The target is a DUF982 domain-containing protein from Rhodobacterales. Its binding site spans helices and adjoining loops, where hydrophobic side chains sit among acidic and basic ones. All structures and binding outcomes described here came from computation, with no experimental measurement behind them.

Target sequence: MTSEPLSPTPLTLELADPKRLIFESFRIEGITPEECRSIFVDWALSLPEGVDAADAARLLLETHAPKAQAAGEAGHPMVKVLVEGATAARTTPRRKGGRAGRFAEME

Starting antibody Fv: VH: QVQLVQSGAEVKKPGASVKVSCKASGYTFTTADIHWVRQAPGQGLEWMGRIILRLNKPKYAPRLQDRVTMTRDTSTSTVYMELSSLRSEDTAVYYCARELPGEGLDYWGQGTTVTVSS VL: DVVMTQSPLSLPVTLGQPASISCKSSQSLLNSSGSNLLHWFQQRPGQSPRRLIYKVSNRASGVPDRFSGSGSGTDFTLKISRVEAEDVGVYYCMQSVQAPYTFGQGTRLEIK

Predicted starting complex, target first:
């Protein structure tokens, strides 16, 4: 079992992109990789508590990459940024004094 | 509450430039885009362009592209629209309007009347 | 550019009667996500425009439920079920599917 629950509901596009930042980045003509990284940072900060950024990036990649490829933009810079976000290694999760802290007090 | 407050009316001669400001409040400035729309007397609405505030990235209507510049100042939550080489047909009310991406222009400024006359 | 054509351009209406405004686009307003990016605005005499309806059928906050929108692709309609005196003004449709964003010519609604 994970040490921290992510969300009580399945991850949806509304939870994964609550301000539609990633969605709209695919509509910006001439967007650059640097601009996409800037949007990605803002997007990560916009995620609701309990939504994992890598999981959300994976869902958005699954949603948008096929559409970009069908439109002849398989190399769209946001696709690469989402791939990097979806494959970012998760280091050991840090719970806010959760399991470890709670158990220590009980001992 | 969202507000867009524009600078006051301007009277200009042909060939001059005008710079209109639009100060945003009541929301996080960079979370939305700002568009400019003008309306000549008795006429409809003409989209002039928008600036993606998050990226400081403008897009202009092709008709105006050579004469219009849109800029932002994040420290004052203000967008500027500058129109150069003014002509009498540029006489209009100029509006700034906010767009949450894909949701149309949800809040509009009060308008700035620009009169170009010799 | 996407051309937006409204009809009628002048719409005299008796108080309490329904009104209907057509907006047609020269190309589909459907974006890649499946939403039609067509919006309706009201401009009362002497005022800034205000958003009534966004994405065809979503009423903006504070807009009475007598206003409704419908349509898809290239054909869209704004309806007012019972016209009130405060509804006088000019109504515009606008597309935001591609730049430049373009408006219909406007429909002037008047009480006869």
């Amino acid at each position: 079992m994970t040490s921290e629950p992510l969300s009580p509901t399945p991850l949806t596009l509304e939870l994964a992109d609550p301000k539609r930042l990633i969605f709209e980045s695919f509509r910006i003509e001439g967007i650059t990789p640097e601009e996409c990284r800037s949007i990605f940072v803002d997007w990560a900060l916009s995620l609701p508590e309990g939504v994992d950024a890598a999981d959300a990036a994976r869902l958005l990649l699954e949603t948008h990459a096929p559409k970009a490829q069908a439109a002849g933009e398989a190399g769209h810079p946001m696709v690469k940024v989402l791939v990097e976000g979806a494959t970012a290694a998760r280091t050991t999760p840090r719970r806010k004094g959760g399991r470890a802290g709670r158990f220590a007090e009980m001992e | 509450q969202v507000q867009l407050v524009q600078s006051g009316a301007e009277v200009k001669k042909p060939g001059a430039s005008v710079k209109v400001s639009c100060k945003a409040s009541g929301y996080t400035f960079t979370t939305a885009d700002i568009h400019w729309v003008r309306q000549a007397p008795g006429q409809g609405l003409e989209w002039m362009g928008r600036i993606i505030l998050r990226l400081n990235k403008p897009k202009y209507a092709p008709r105006l592209q050579d004469r219009v510049t849109m800029t932002r100042d994040t420290s004052t939550s203000t967008v500027y629209m500058e129109l150069s080489s003014l002509r009498s047909e540029d006489t209009a009310v100029y509006y700034c309007a906010r767009e949450l991406p894909g949701e149309g222009l949800d809040y509009w400024g009060q308008g700035t009347t620009v009169t170009v006359s010799s | 550019d996407v051309v937006m054509t409204q009809s009628p351009l002048s719409l005299p209406v008796t108080l309490g009667q329904p009104a209907s405004i057509s907006c047609k686009s020269s190309q589909s307003l459907l974006n890649s996500s499946g939403s039609n990016l067509l919006h309706w605005f009201q401009q009362r005499p002497g005022q800034s425009p205000r958003r009534l309806i966004y994405k065809v059928s979503n009423r903006a906050s504070g807009v009475p439920d007598r206003f409704s929108g419908s349509g898809s692709g290239t054909d869209f309609t704004l309806k007012i079920s019972r016209v009130e005196a405060e509804d006088v003004g000019v109504y515009y449709c606008m597309q935001s599917v591609q730049a430049p964003y373009t408006f219909g010519q406007g429909t002037r609604l008047e009480i006869k």

Numbering runs sequentially along each chain rather than following an antibody scheme. Binder residues are marked VH or VL, and each variant was built on and compared with the best design so far.

VL Y101D, in CDR-L3, lowered predicted affinity. The tyrosine had only grazed target Arg27, and with aspartate the model found no reliable binding arrangement. An acid near an arginine looks attractive on paper, but proximity alone does not guarantee a salt bridge.

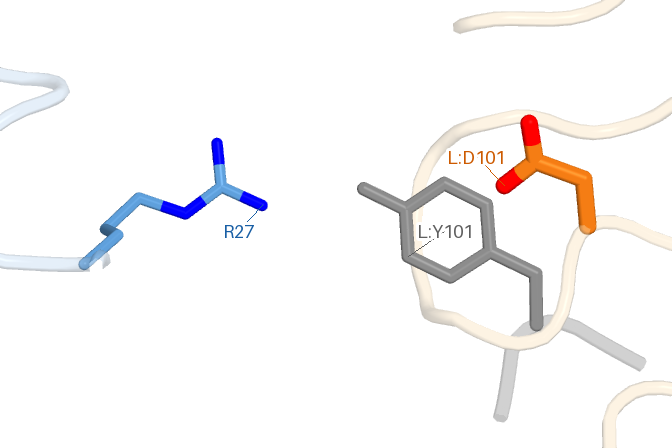
VL Y101D beside target Arg27, with the old side chain gray, the new one orange and target residues blue. Throughout, dashed lines are the polar contacts of just the one model drawn; the text goes by what most predictions agree on, which may be fewer bonds.

VH T31D, in CDR-H1, greatly improved the modelled interface and was carried forward. Threonine had no stable partner, whereas aspartate lay against target Lys19 and formed a salt bridge with it, which probably explains the gain. Elsewhere, VH Pro101 picked up contact with target Phe23, and VH Lys57 lost a hydrogen bond to the backbone of target Gly30.

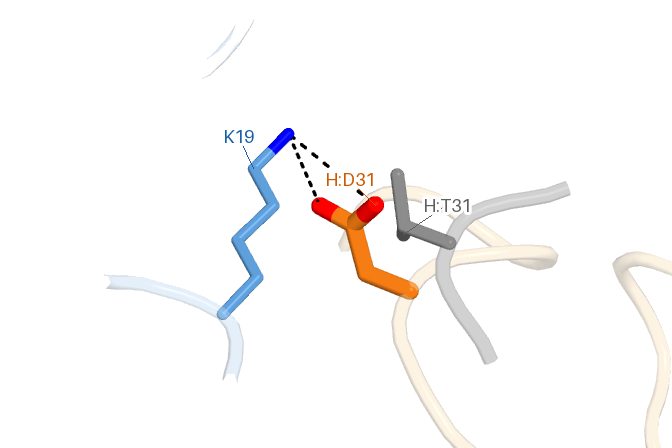
VH T31D with target Lys19.

VH R54H, in CDR-H2, was computed to be unfavorable. Arginine had rested against target Leu21 and paired with target Asp42, but histidine only brushed that patch. Being shorter and mostly neutral, it presumably could not supply the same reach or charge. A new salt bridge between VH Glu99 and target Arg27 did not compensate.

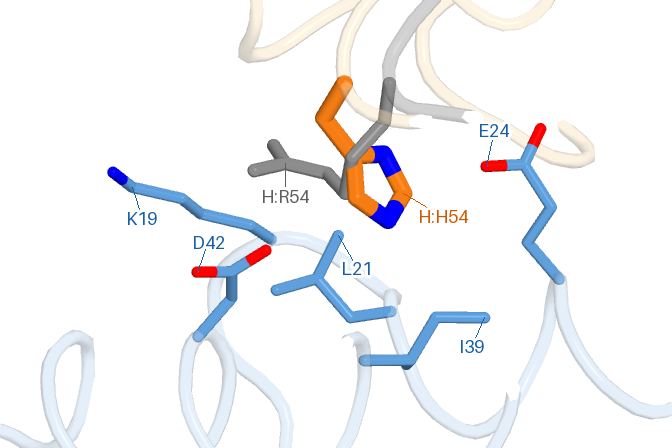
VH R54H among target Leu21, Glu24, Ile39 and Asp42.

VL K55T together with VL Y101V left predicted affinity about the same, and neither was kept. The CDR-L2 threonine removed a positive charge near target Arg20, while valine gave up the hydrogen bond that the tyrosine by then made to target Arg27. VH Pro101 also gained packing against target Arg20. Gains and losses may have cancelled, though the pair cannot establish that.

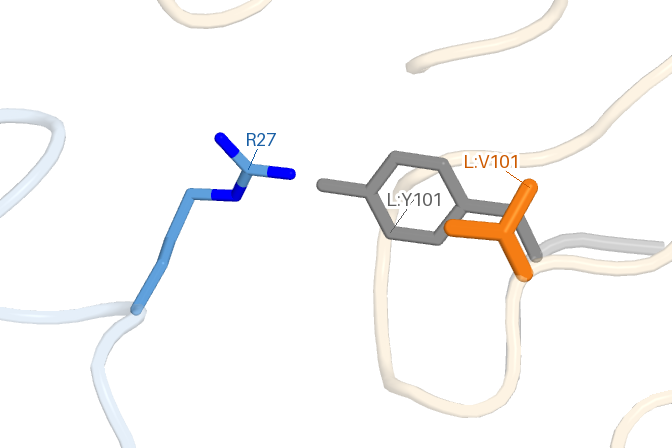
VL Y101V next to target Arg27.

With VH L55A, the Fv was far less likely to bind, by the model. This CDR-H2 leucine had covered target Glu35 and Ile39 on a helix, and the alanine variant could not be placed with confidence. A lone methyl group was probably too small to fill that space.

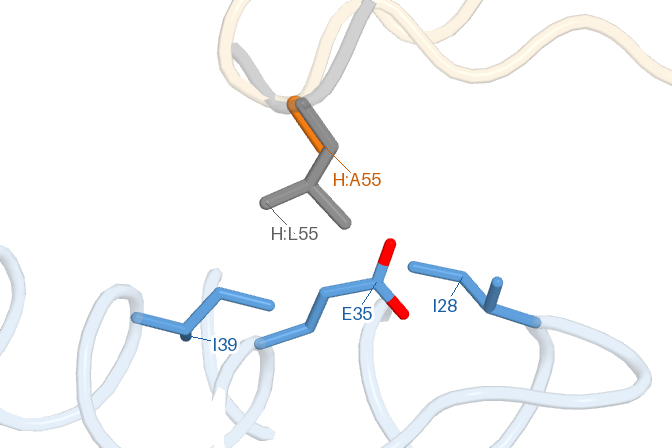
VH L55A overlaid on the earlier design's pose, with target Ile28, Glu35 and Ile39.

VH I52E, also in CDR-H2, sent predicted affinity sharply lower. Isoleucine had made hydrophobic contact with target Ile28, and no dependable complex emerged with glutamate. A likely cause was the cost of putting a negative charge against a nonpolar side chain, close to target Glu24.

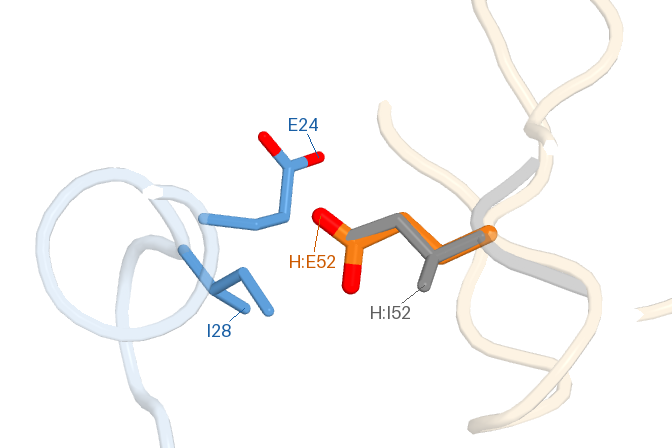
VH I52E laid onto the earlier design's pose, near target Glu24 and Ile28.

Combining VH I52N with VH K57R made little difference to predicted affinity, so the pair was not retained. Asparagine still touched target Ile28 and hydrogen-bonded to target Glu24. Arginine preserved the lysine's contact with target Ile28 and salt bridge to Glu35, adding hydrogen bonds to the backbone of target Glu29 and Gly30. Target Arg27 gained a salt bridge to VH Asp33 and a backbone hydrogen bond from VH Arg50, but it now sat near that arginine's like charge and lost its bond to VL Ser96. Extra polar contacts need not help, since each replaces interactions with water.

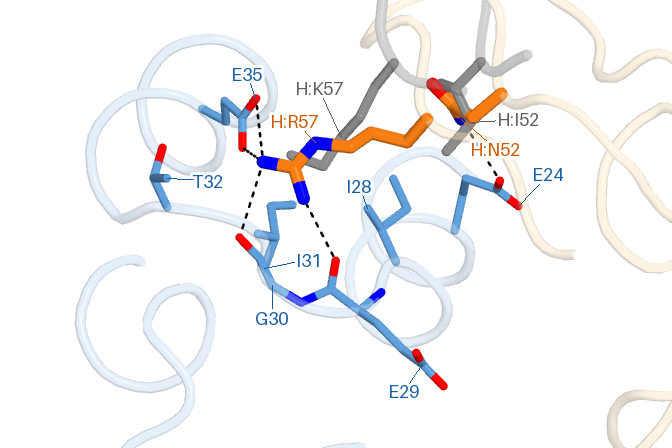
VH I52N and VH K57R with target Glu24, Ile28, Glu29, Gly30 and Glu35.

VH R50N was computed to be roughly neutral and was set aside. The CDR-H2 arginine had made only glancing contact with target Arg27, and asparagine made no consistent contact, so there seemed to be little to lose.

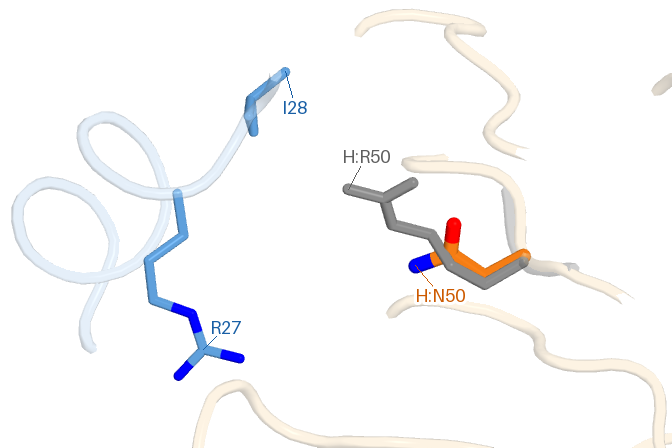
VH R50N near target Arg27 and Ile28.

With VH K57L plus VL S32N, the modelled interface deteriorated badly. The lysine had touched target Ile28 and paired with Glu35, while the CDR-L1 serine had hydrogen-bonded to target His64 and leaned on Lys67. With no trustworthy arrangement to inspect, this variant could not show which substitution was responsible.

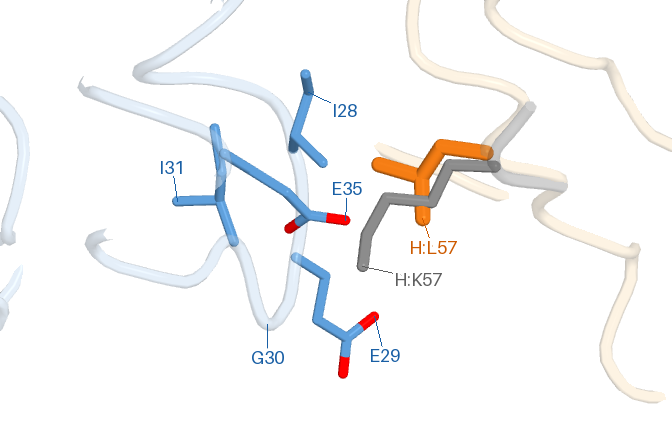
VH K57L from the paired variant, overlaid on the earlier design's pose beside target Ile28 and Glu35.

VH K57L alone also gave much lower predicted affinity. The model again failed to settle on a complex, so this substitution was sufficient without the VL change. Leucine could in principle touch target Ile28, but it has no charge to offer target Glu35.

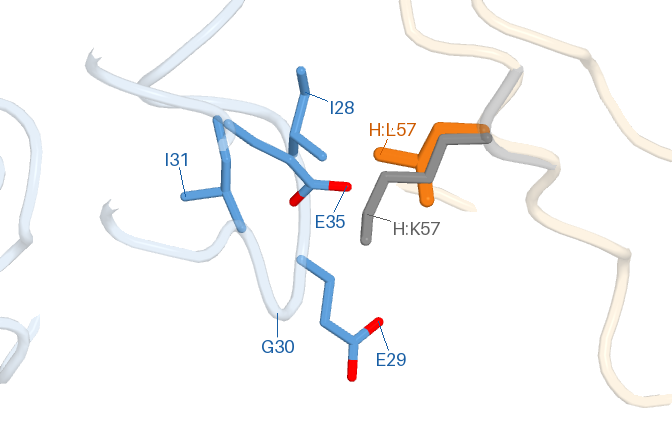
VH K57L laid onto the earlier design's pose, with target Ile28, Gly30 and Glu35.

VH K57N was computed to be strongly unfavorable, and its placement on the target was uncertain. A short polar side chain thus served no better than a hydrophobic one. Since arginine had been tolerated, albeit alongside VH I52N, the position appeared to need a long, positive side chain reaching target Glu35.

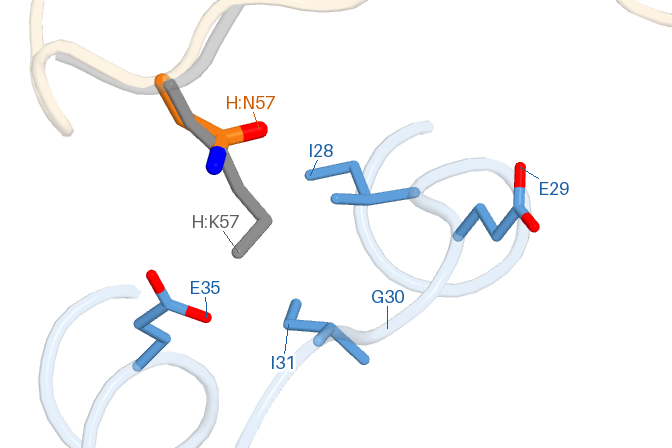
VH K57N superimposed on the earlier design's pose, near target Ile28, Glu29 and Glu35.

By the model, VH E103Y in CDR-H3 made binding far less likely. Glutamate had only skimmed target Arg20, and the tyrosine variant had no well-defined bound position. Lost charge or added bulk might have mattered, but so faint a contact does not explain so large an effect.

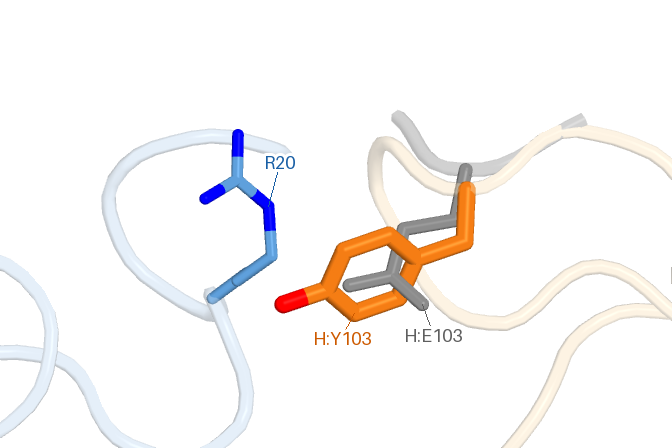
VH E103Y overlaid on the earlier design's pose beside target Arg20.

VH P101F, in the same loop, caused the modelled interface to deteriorate. Proline had nestled against target Phe23 and Glu24. Phenylalanine kept the backbone hydrogen bond to target Arg20 but lay against Lys19 and Arg20 instead. VL Ser32 also lost its contacts with target His64 and Lys67, although VH Asp33 no longer sat close to the like-charged target Glu24. The larger ring may have shifted how the Fv was seated.

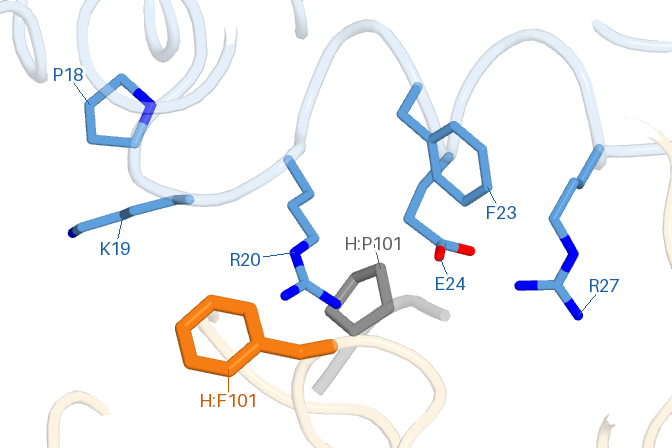
VH P101F among target Lys19, Arg20, Phe23 and Glu24.

VH I52V raised predicted affinity and joined VH T31D in the best design so far. Valine maintained the contact with target Ile28, and a salt bridge appeared between VH Glu99 and target Arg27. Trimming one carbon while staying branched and hydrophobic may have let the neighboring loops fit better.

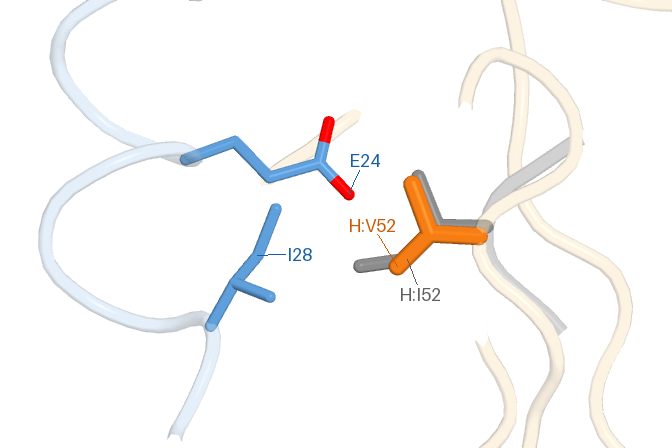
VH I52V with target Glu24 and Ile28.

With VL S33E, in CDR-L1, predicted affinity hardly moved, and this variant was not adopted. Serine had lightly touched target Leu13, Phe23 and Thr63. Glutamate packed against those residues and target His64 and formed a salt bridge with Arg20, while VL Leu30 gained a backbone hydrogen bond to target Lys67. Possibly offsetting this, the new acid approached target Asp17, and VL Leu37 lost contact with target Phe23.

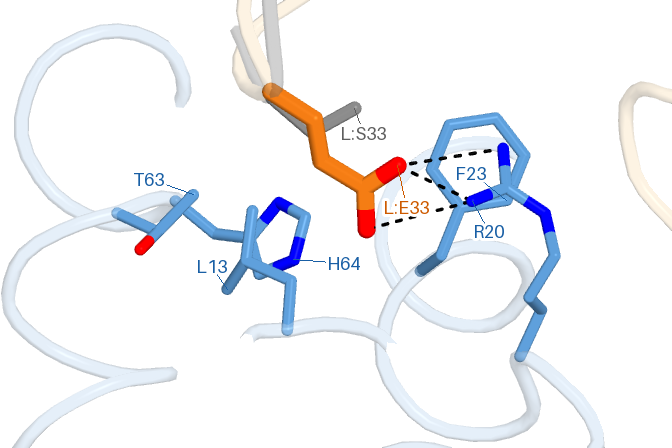
VL S33E among target Leu13, Arg20, Phe23, Thr63 and His64.

The combination of VL S33Q and VL S96W was computed to be unfavorable. Glutamine rested on target Thr63 and His64 without a salt bridge, and the CDR-L3 tryptophan merely retained the serine's backbone hydrogen bond to target Arg27. VL Leu37 again came away from target Phe23. The tryptophan's bulk brought no evident return, but neither substitution was tested alone.

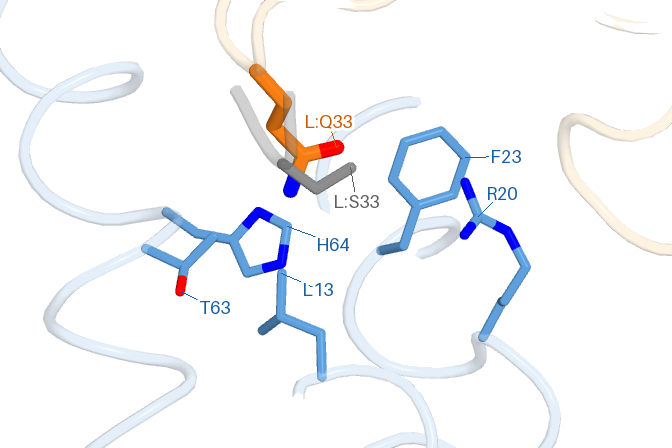
VL S33Q with target Phe23, Thr63 and His64.

VH L55D, in CDR-H2, sharply lowered predicted affinity. Leucine had rested on target Glu35 and Ile39, whereas aspartate gave no reliable complex. Like alanine, it removed hydrophobic bulk, and its charge was probably also repelled by target Glu35.

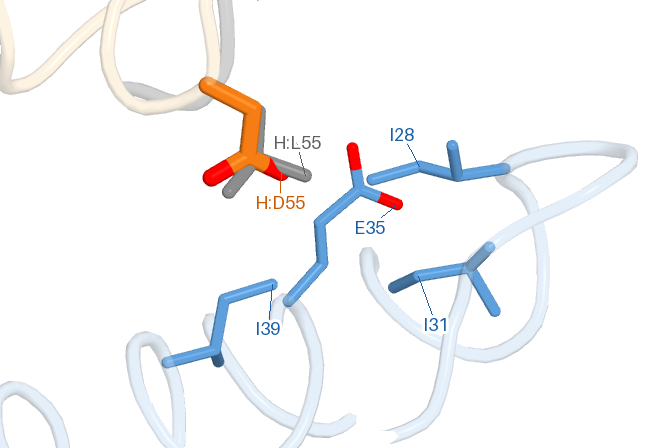
VH L55D laid onto the earlier design's pose, with target Ile31, Glu35 and Ile39.

VL N31D with VL S33E made the Fv more likely to bind, by the model, and both were kept. Aspartate sat against target Phe23, which asparagine had only brushed. Glutamate contacted target Leu13, Phe23 and His64 and paired with Arg20, still close to Asp17. VH Pro101 gained packing against target Arg20 and VL Leu30 a backbone bond to target Lys67, while the VH Glu99 salt bridge and VL Leu37 contact disappeared. Because VL S33E alone had been neutral, VL N31D appeared to make the difference in this setting, though whether it would help by itself remained unknown.

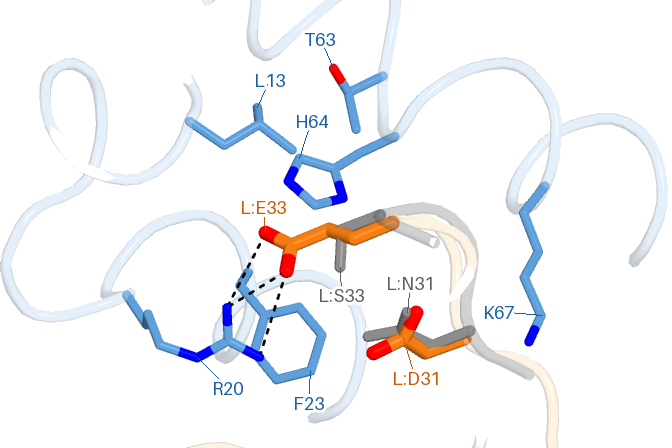
VL N31D and VL S33E with target Leu13, Arg20, Phe23, His64 and Lys67.

The best design overall carried VH T31D, VH I52V, VL N31D and VL S33E. Its interface was modelled with confidence, and its predicted affinity was far higher than that of the start.

Final Fv: VH: QVQLVQSGAEVKKPGASVKVSCKASGYTFTDADIHWVRQAPGQGLEWMGRIVLRLNKPKYAPRLQDRVTMTRDTSTSTVYMELSSLRSEDTAVYYCARELPGEGLDYWGQGTTVTVSS VL: DVVMTQSPLSLPVTLGQPASISCKSSQSLLDSEGSNLLHWFQQRPGQSPRRLIYKVSNRASGVPDRFSGSGSGTDFTLKISRVEAEDVGVYYCMQSVQAPYTFGQGTRLEIK

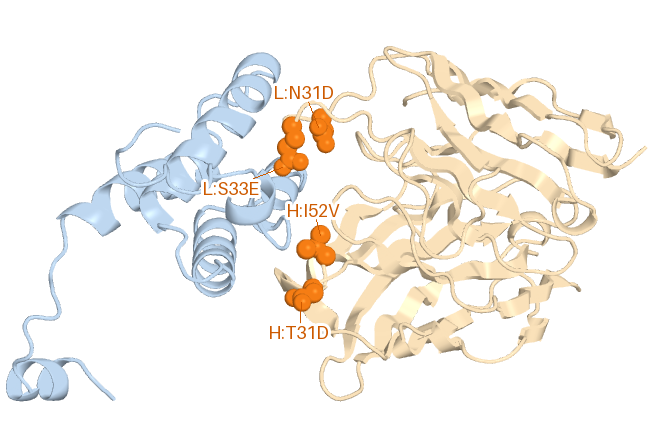
The whole final complex, with the target pale blue, the binder pale orange and side chains that differ from the start as orange spheres.

For this target, the predictions favored a CDR-H2 that combined hydrophobic fit with positive charge: valine at VH 52 against target Ile28, leucine at VH 55 against target Ile31, Glu35 and Ile39, and long basic side chains at VH 54 and VH 57 for target Asp42 and Glu35. Around it, they favored an acid at VH 31 facing target Lys19, compact proline at VH 101, and acids together at VL 31 and VL 33 near target Phe23 and Arg20. They argued against shrinking VH Leu55, neutralizing VH Arg54 or VH Lys57, placing acids at VH 52, VH 55 or VL 101, and putting large aromatic rings at VH 101 or VH 103.